Mutations in a nanobody directed at UPF0398 protein FD06_GL000141

The binder covers a surface of short helical stretches and loops on UPF0398 protein FD06_GL000141 from Lactobacillaceae, where aromatic side chains lie among charged ones. All structures and binding effects described here are computed, and none is measured.

Target: MNRIWITGYRNYELGIFKNDDAKVKIIKQIIKRKILEYVEDGLEWVISGGNLGVEQWASEVVCDLKNNYEDQMIKNAIILPFEDFGNAWKENNKENLFKLLNEADFHLSLSQDGYKSPIQFKNYQKFMLKHTDKALLIYDSEHLGKSQYDLNKIIEYNKQNPSYDYEIIDFYELQELANEIQYKEY

Starting nanobody: QVQLVESGGGLVQAGGSLRLSCAASRRSSSIILMAWFRQAPGKEREFVAKIFWRTGSTTYGDSVKGRFTISRDKGKNTVYLQMDSLKPEDTAVYYCAAVGLDLEDYGGEDGLYWGQGTQVTVSS

Residues are numbered sequentially along each chain, without an antibody numbering scheme. The binder's CDR3 reaches target Y12, K90, F121 and the stretch from G145 to Y149, while CDR1 and CDR2 meet target E13 to G15. Framework F37 and F47 rest against target F17. Each candidate is compared with the working design, the best so far. Mutations always refer to the binder.

(1) Think of Y106P as a predicted downgrade to binding. The CDR3 tyrosine lies against target F82, F85 and F121, whereas proline reaches only target Y115. The backbone hydrogen bond from binder G100 to target K146 also disappears. Losing an aromatic ring among phenylalanines is a likely cost, and the mutation is dropped.

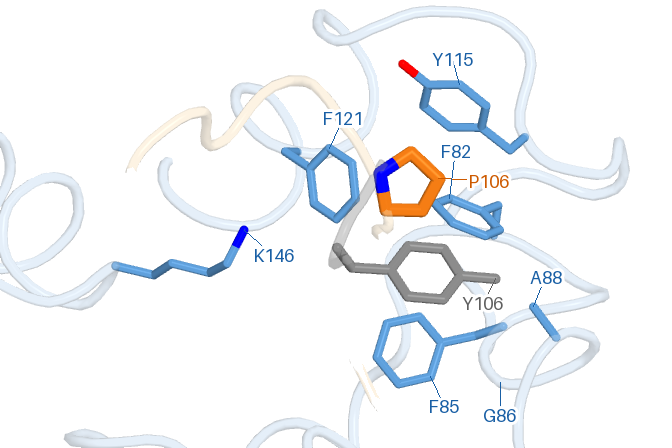
Y106P near target F82, F85, Y115 and F121, with the old side chain gray, the new one orange and target residues blue. In every panel, a dashed line is a polar contact in that particular model; a bond that most other predictions lack is treated as absent in the text.

(2) Consider L112D. Relative to the working design, predicted affinity falls sharply. This CDR3 leucine joins the framework phenylalanines against target F17, and with aspartate the complex cannot be modelled reliably. A carboxylate is presumably ill suited to this nonpolar cluster.

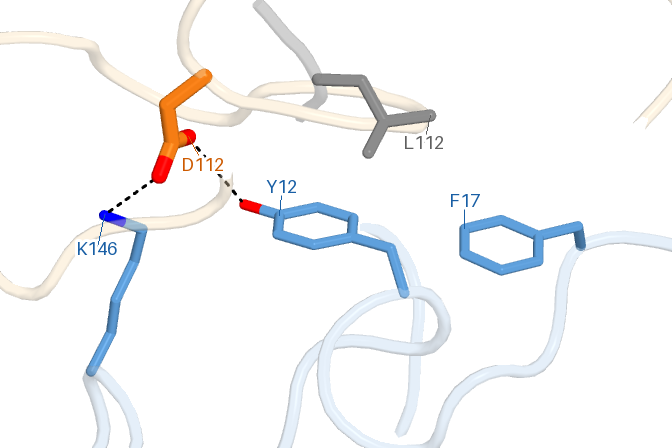
L112D beside target Y12, F17 and K146.

(3) All told, the L112Y variant is predicted to bind much more weakly. Again no dependable arrangement emerges. Since a neutral ring fares poorly too, the site beside target F17 probably needs leucine's size and shape as well as its nonpolar character. L112 stays.

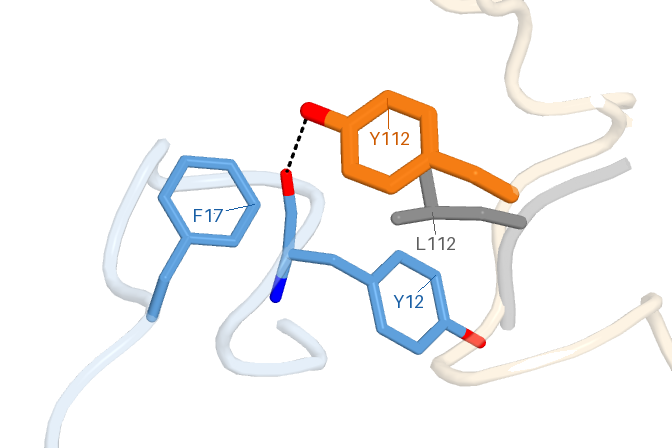
L112Y beside target Y12 and F17.

(4) Think of G100F as an upgrade to modelled binding. This CDR3 position keeps its backbone hydrogen bond to target K146, and the ring adds no contact of its own. Nearby, binder D102 gains a hydrogen bond to target Y149 and binder L103 meets target K146, although binder E104 and D110 lose contacts. Replacing a flexible glycine may steady the loop. G100F enters the working design.

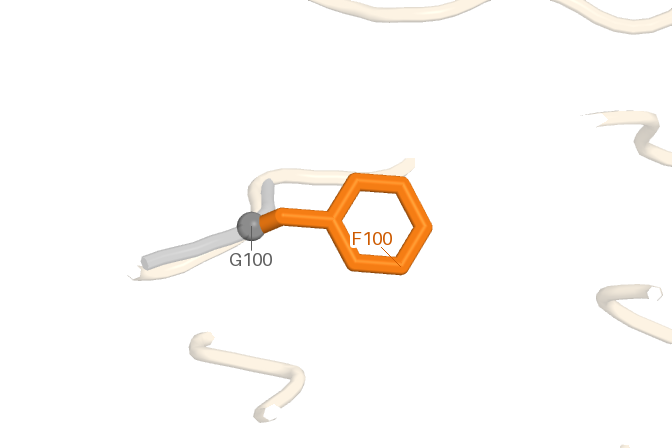
G100F, with no target residue near enough to be drawn.

(5) Consider F52I, R54L, F100Y and Y106I together. Expected affinity is greatly lowered, and the binder's placement becomes uncertain. In CDR2, F52 had touched target L14 and R54 had hydrogen-bonded to the backbone of target E142. In CDR3, F100 had bonded to target K146 and Y106 had met the target phenylalanines. The loss cannot be assigned to one mutation, and none is kept.

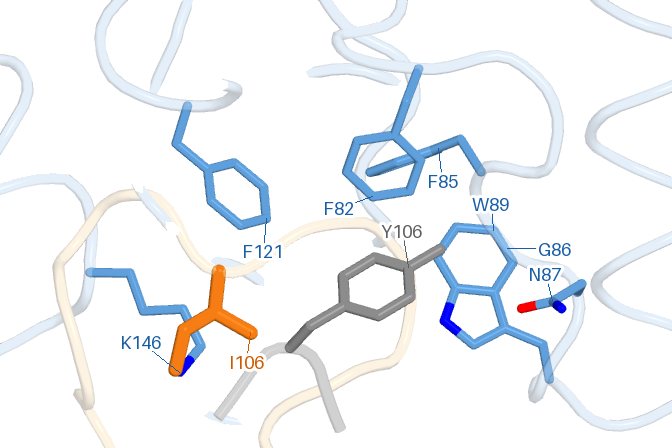
Y106I near target F82, F85 and F121, with the variant laid onto the earlier design's pose.

(6) All told, the variant with I32S, R54S, L101A and L103E is predicted to bind about as well as the working design. In CDR1, S32 trades contact with target E13 for a hydrogen bond to the backbone of target L144, while S54 preserves the bond to target E142. In CDR3, A101 keeps target L144 and G145 but loses Y149. Binder E103 gives up target K146 and adds a backbone hydrogen bond to Y149. Gains and losses may cancel, and the set is not adopted.

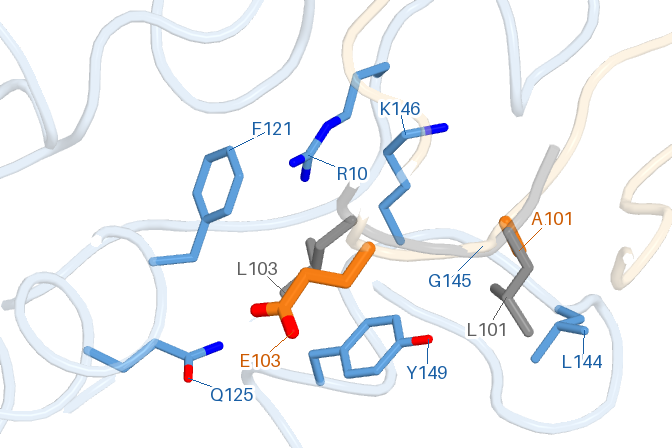
L103E and L101A near target F121, L144, G145, K146 and Y149.

(7) Think of L101D as a severe downgrade to predicted binding. Leucine lies across target L144, G145 and Y149, and the aspartate variant yields no trustworthy complex. Because alanine is tolerated in candidate 6, albeit with other mutations, charge on this nonpolar patch seems a likelier cause than reduced size.

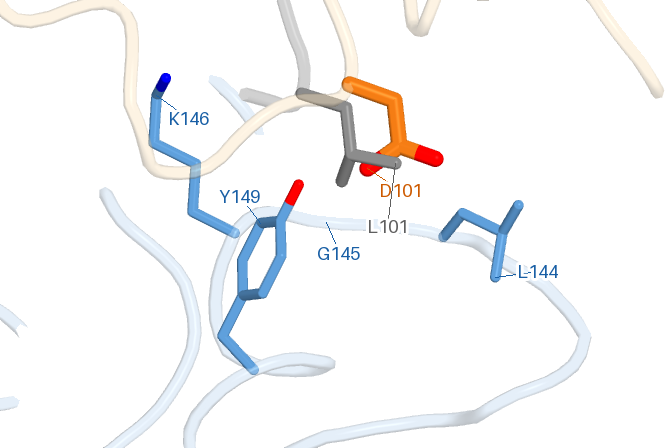
L101D beside target L144, G145, K146 and Y149.

(8) Consider L33N, L101T, Y106S and G107L. Computed affinity drops steeply. In CDR1, N33 turns a glancing contact into a hydrogen bond to the backbone of target E13. Binder S106 bonds to target Y12 and W89, and L107, unlike the glycine, reaches target F82 and Y115. However, position 106 leaves the phenylalanines, and T101 retains only target L144. The new polar contacts apparently do not repay the lost packing, and the set is dropped.

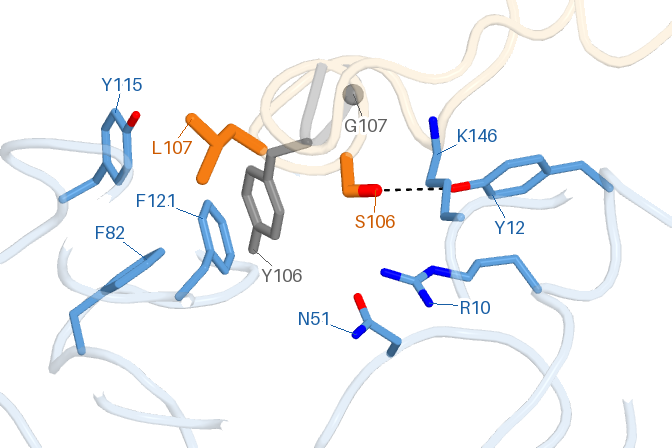
Y106S and G107L near target Y12, F82, Y115 and F121.

(9) All told, the G111R variant is expected to bind far more weakly. The CDR3 glycine only grazes target Y12 and L52, and arginine makes no firmer contact. The binder shifts, its D102 losing the bond to target Y149 and its L103 leaving target F121 and K146. There may be little room for a side chain here.

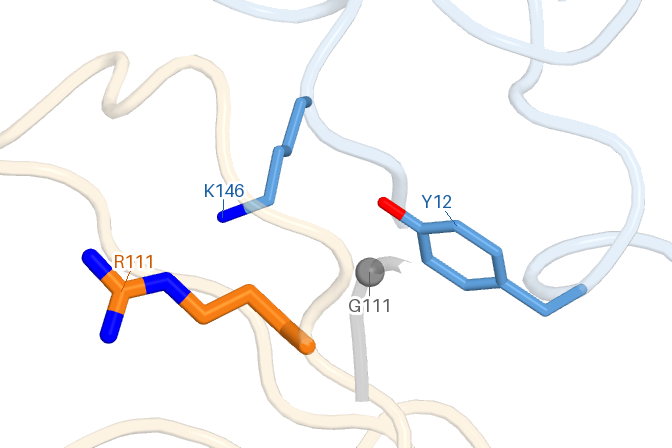
G111R beside target Y12 and K146.

(10) Think of G111Y as a large predicted downgrade. The ring does settle against target Y12, but binder D102 again loses target Y149, and binder Y106 loses target F85. Binder K50 also approaches the like charge of target K23. A new salt bridge from binder R54 to target E142 apparently cannot offset these changes, so glycine stays.

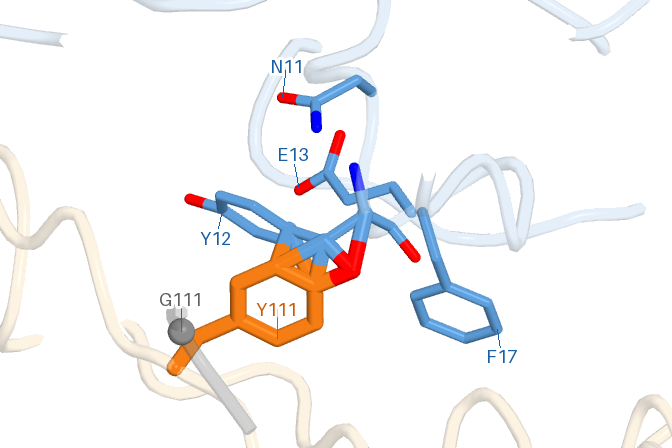
G111Y near target Y12, E13 and F17, with the old binder laid onto the new pose.

(11) Consider L101M, L103E, G107Y and G108V, all in CDR3. Predicted affinity is raised. M101 keeps leucine's partners, extends to target K146 and Q148, and bonds to K146 through its backbone. Binder E103 exchanges leucine's packing for a backbone hydrogen bond to the same lysine. Binder Y107 reaches target Y115, V108 stays peripheral, and D105 gains a hydrogen bond to target Y12, while F100 loses its bond to target K146. A long, flexible methionine plausibly suits this patch, but no mutation can be credited alone. All four are carried forward.

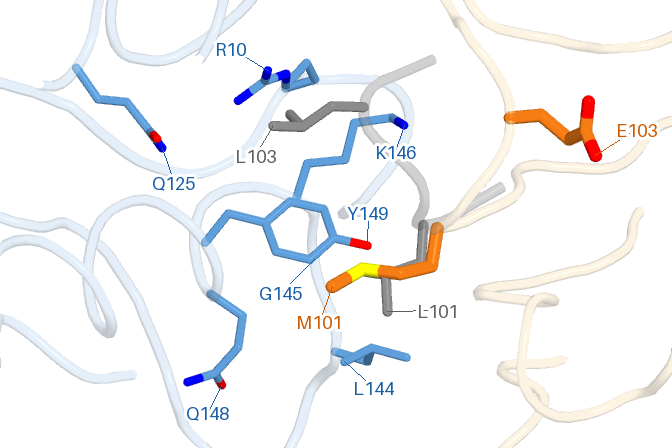
L101M and L103E near target L144, G145, K146, Q148 and Y149.

(12) All told, the variant with M101S, Y106A, Y107V and G111W is predicted to bind much more weakly, with no reliable placement. It shrinks the side chains covering the target's L144 to Y149 stretch, F85 and Y115, and puts a bulky ring at position 111. Any of these could contribute, and none is retained.

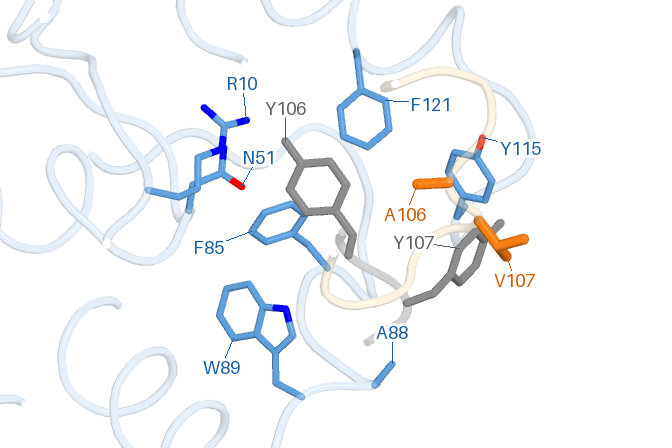
Y106A and Y107V near target F85, W89, Y115 and F121, with the variant laid onto the earlier design's pose.

(13) Think of D105R, Y106K, Y107W and V108I as a joint downgrade to computed binding. Binder D105 forms a salt bridge with target R10 and a hydrogen bond to target Y12, whereas arginine loses both and puts a positive charge near R10. Binder K106 leaves target F85, W107 moves from target Y115 to F85 and W89, and I108 remains marginal. Charge reversal is a plausible cause, though not isolated. The set is dropped.

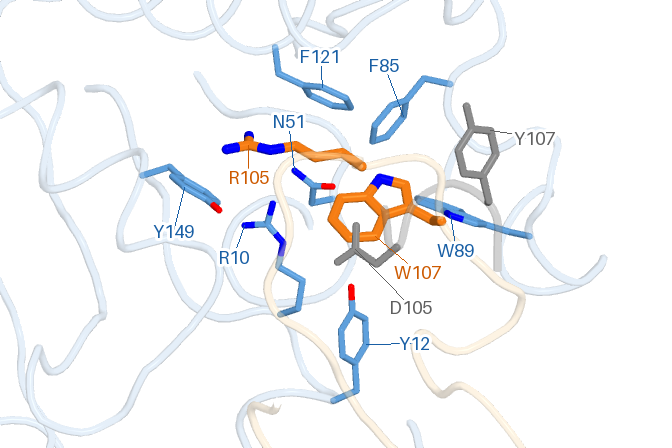
Y107W and D105R near target R10, Y12, F85 and W89.

(14) Consider G111N. Modelled affinity is markedly lowered. Asparagine touches target Y12 and K146, but the binder shifts, its K50 losing a hydrogen bond to the backbone of target G15 and its V99 leaving target E13. Even a modest side chain seems disruptive, suggesting a need for glycine's small size or backbone freedom.

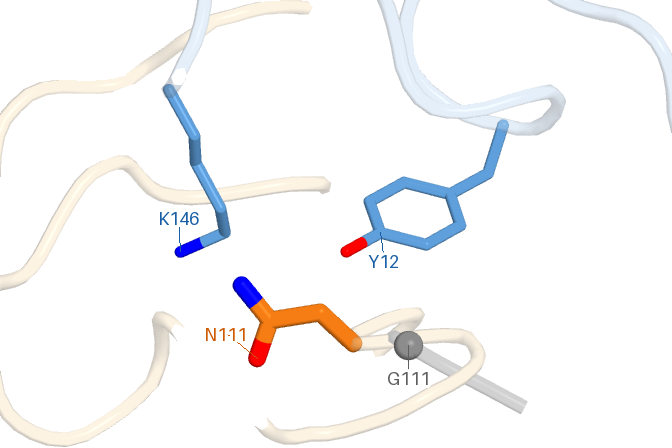
G111N beside target Y12 and K146.

(15) All told, the F52Y variant is predicted to bind far more weakly. The CDR2 ring leaves target L14 for H143 and gains a hydrogen bond to the backbone of target E13. Binder K50 switches its backbone partner from target G15 to L14. The added hydroxyl may disturb the local fit, although the contacts do not explain so large a loss. F52 stays.

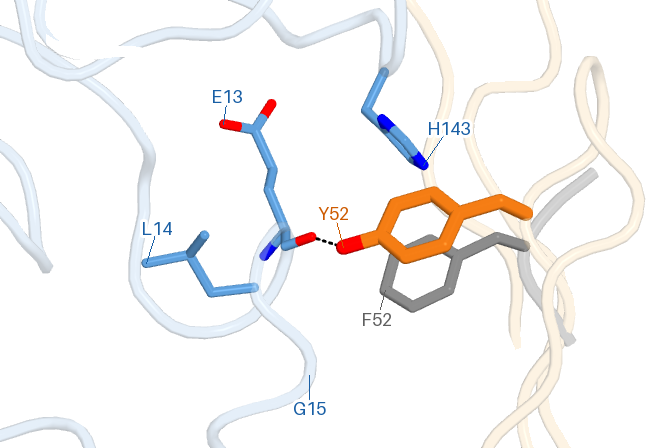
F52Y near target E13, L14, G15 and H143.

(16) Think of L33H as a major downgrade to expected binding. Leucine only skims target Y12, E13, G15 and F17, while histidine presses against E13. Binder V99 loses that glutamate, and binder K50 again switches from target G15 to L14. The polar ring may displace its neighbours, and leucine is kept.

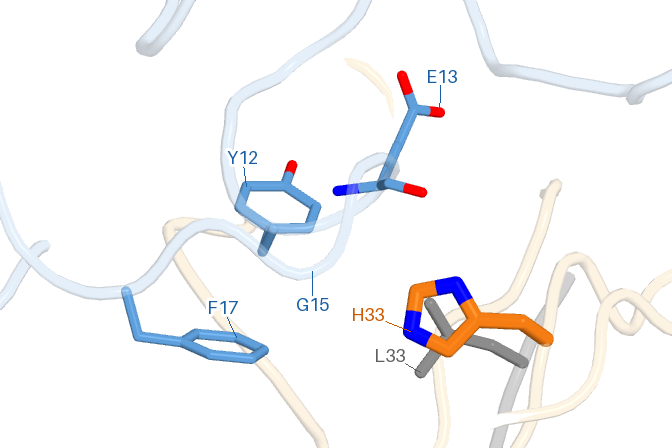
L33H near target Y12, E13, G15 and F17.

(17) Consider E104P. Relative to the working design, predicted affinity rises. The CDR3 glutamate touches and hydrogen-bonds to target Y115, whereas proline merely brushes target K146. The contacts do not account for the gain, but proline may stiffen the loop in a favorable shape. E104P is adopted.

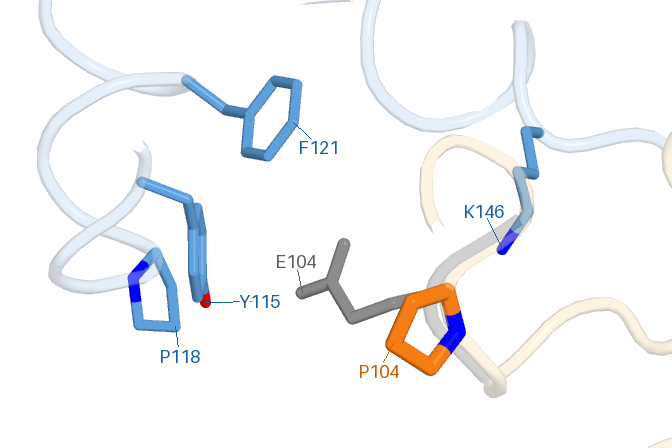
E104P near target Y115, P118, F121 and K146.

(18) All told, the E109F variant is predicted to bind more weakly. Both CDR3 side chains lie against target W89 and K90, but the hydrogen bond between the binder backbone and that of K90 is lost. A negative charge may also suit the lysine better, and E109 stays.

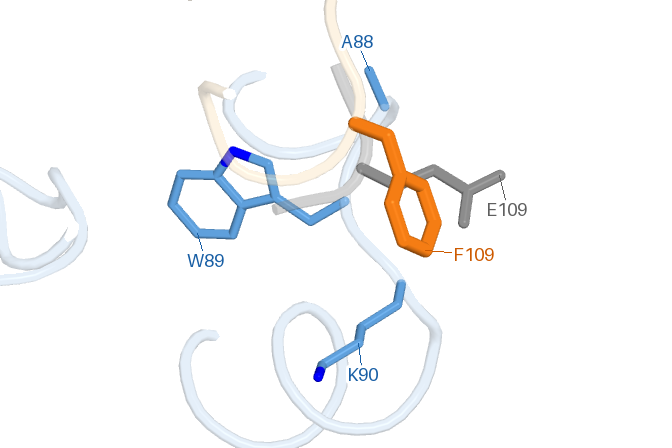
E109F beside target A88, W89 and K90.

The best design overall is candidate 17, carrying G100F, L101M, L103E, E104P, G107Y and G108V. It is predicted to bind far better than the starting nanobody, with a confidently modelled interface.

Final nanobody: QVQLVESGGGLVQAGGSLRLSCAASRRSSSIILMAWFRQAPGKEREFVAKIFWRTGSTTYGDSVKGRFTISRDKGKNTVYLQMDSLKPEDTAVYYCAAVFMDEPDYYVEDGLYWGQGTQVTVSS

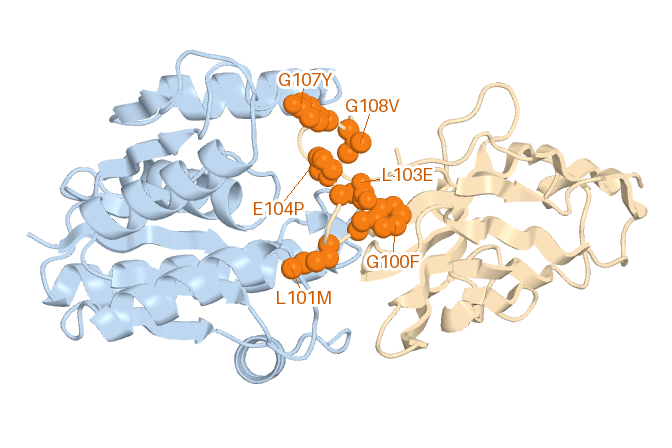
The whole final complex, with the target pale blue, the binder pale orange and side chains that differ from the start as orange spheres.

The predictions favor a binder whose CDR3 carries most of the interface. They favor a nonpolar residue such as methionine at binder position 101 across target L144 to Y149, an aromatic at 106 near target F121, and leucine at 112 beside framework F37 and F47 against target F17. Acidic residues appear suitable at 105, facing target R10, and at 109 and 110, beside target K90. Phenylalanine at 100 and proline at 104 are favored, perhaps for loop shape, as is keeping binder L33, F52 and G111. The predictions disfavor aspartate at 101 or 112, tyrosine at 52 or 112, histidine at 33, and every side chain tried at 111, even when it adds a contact.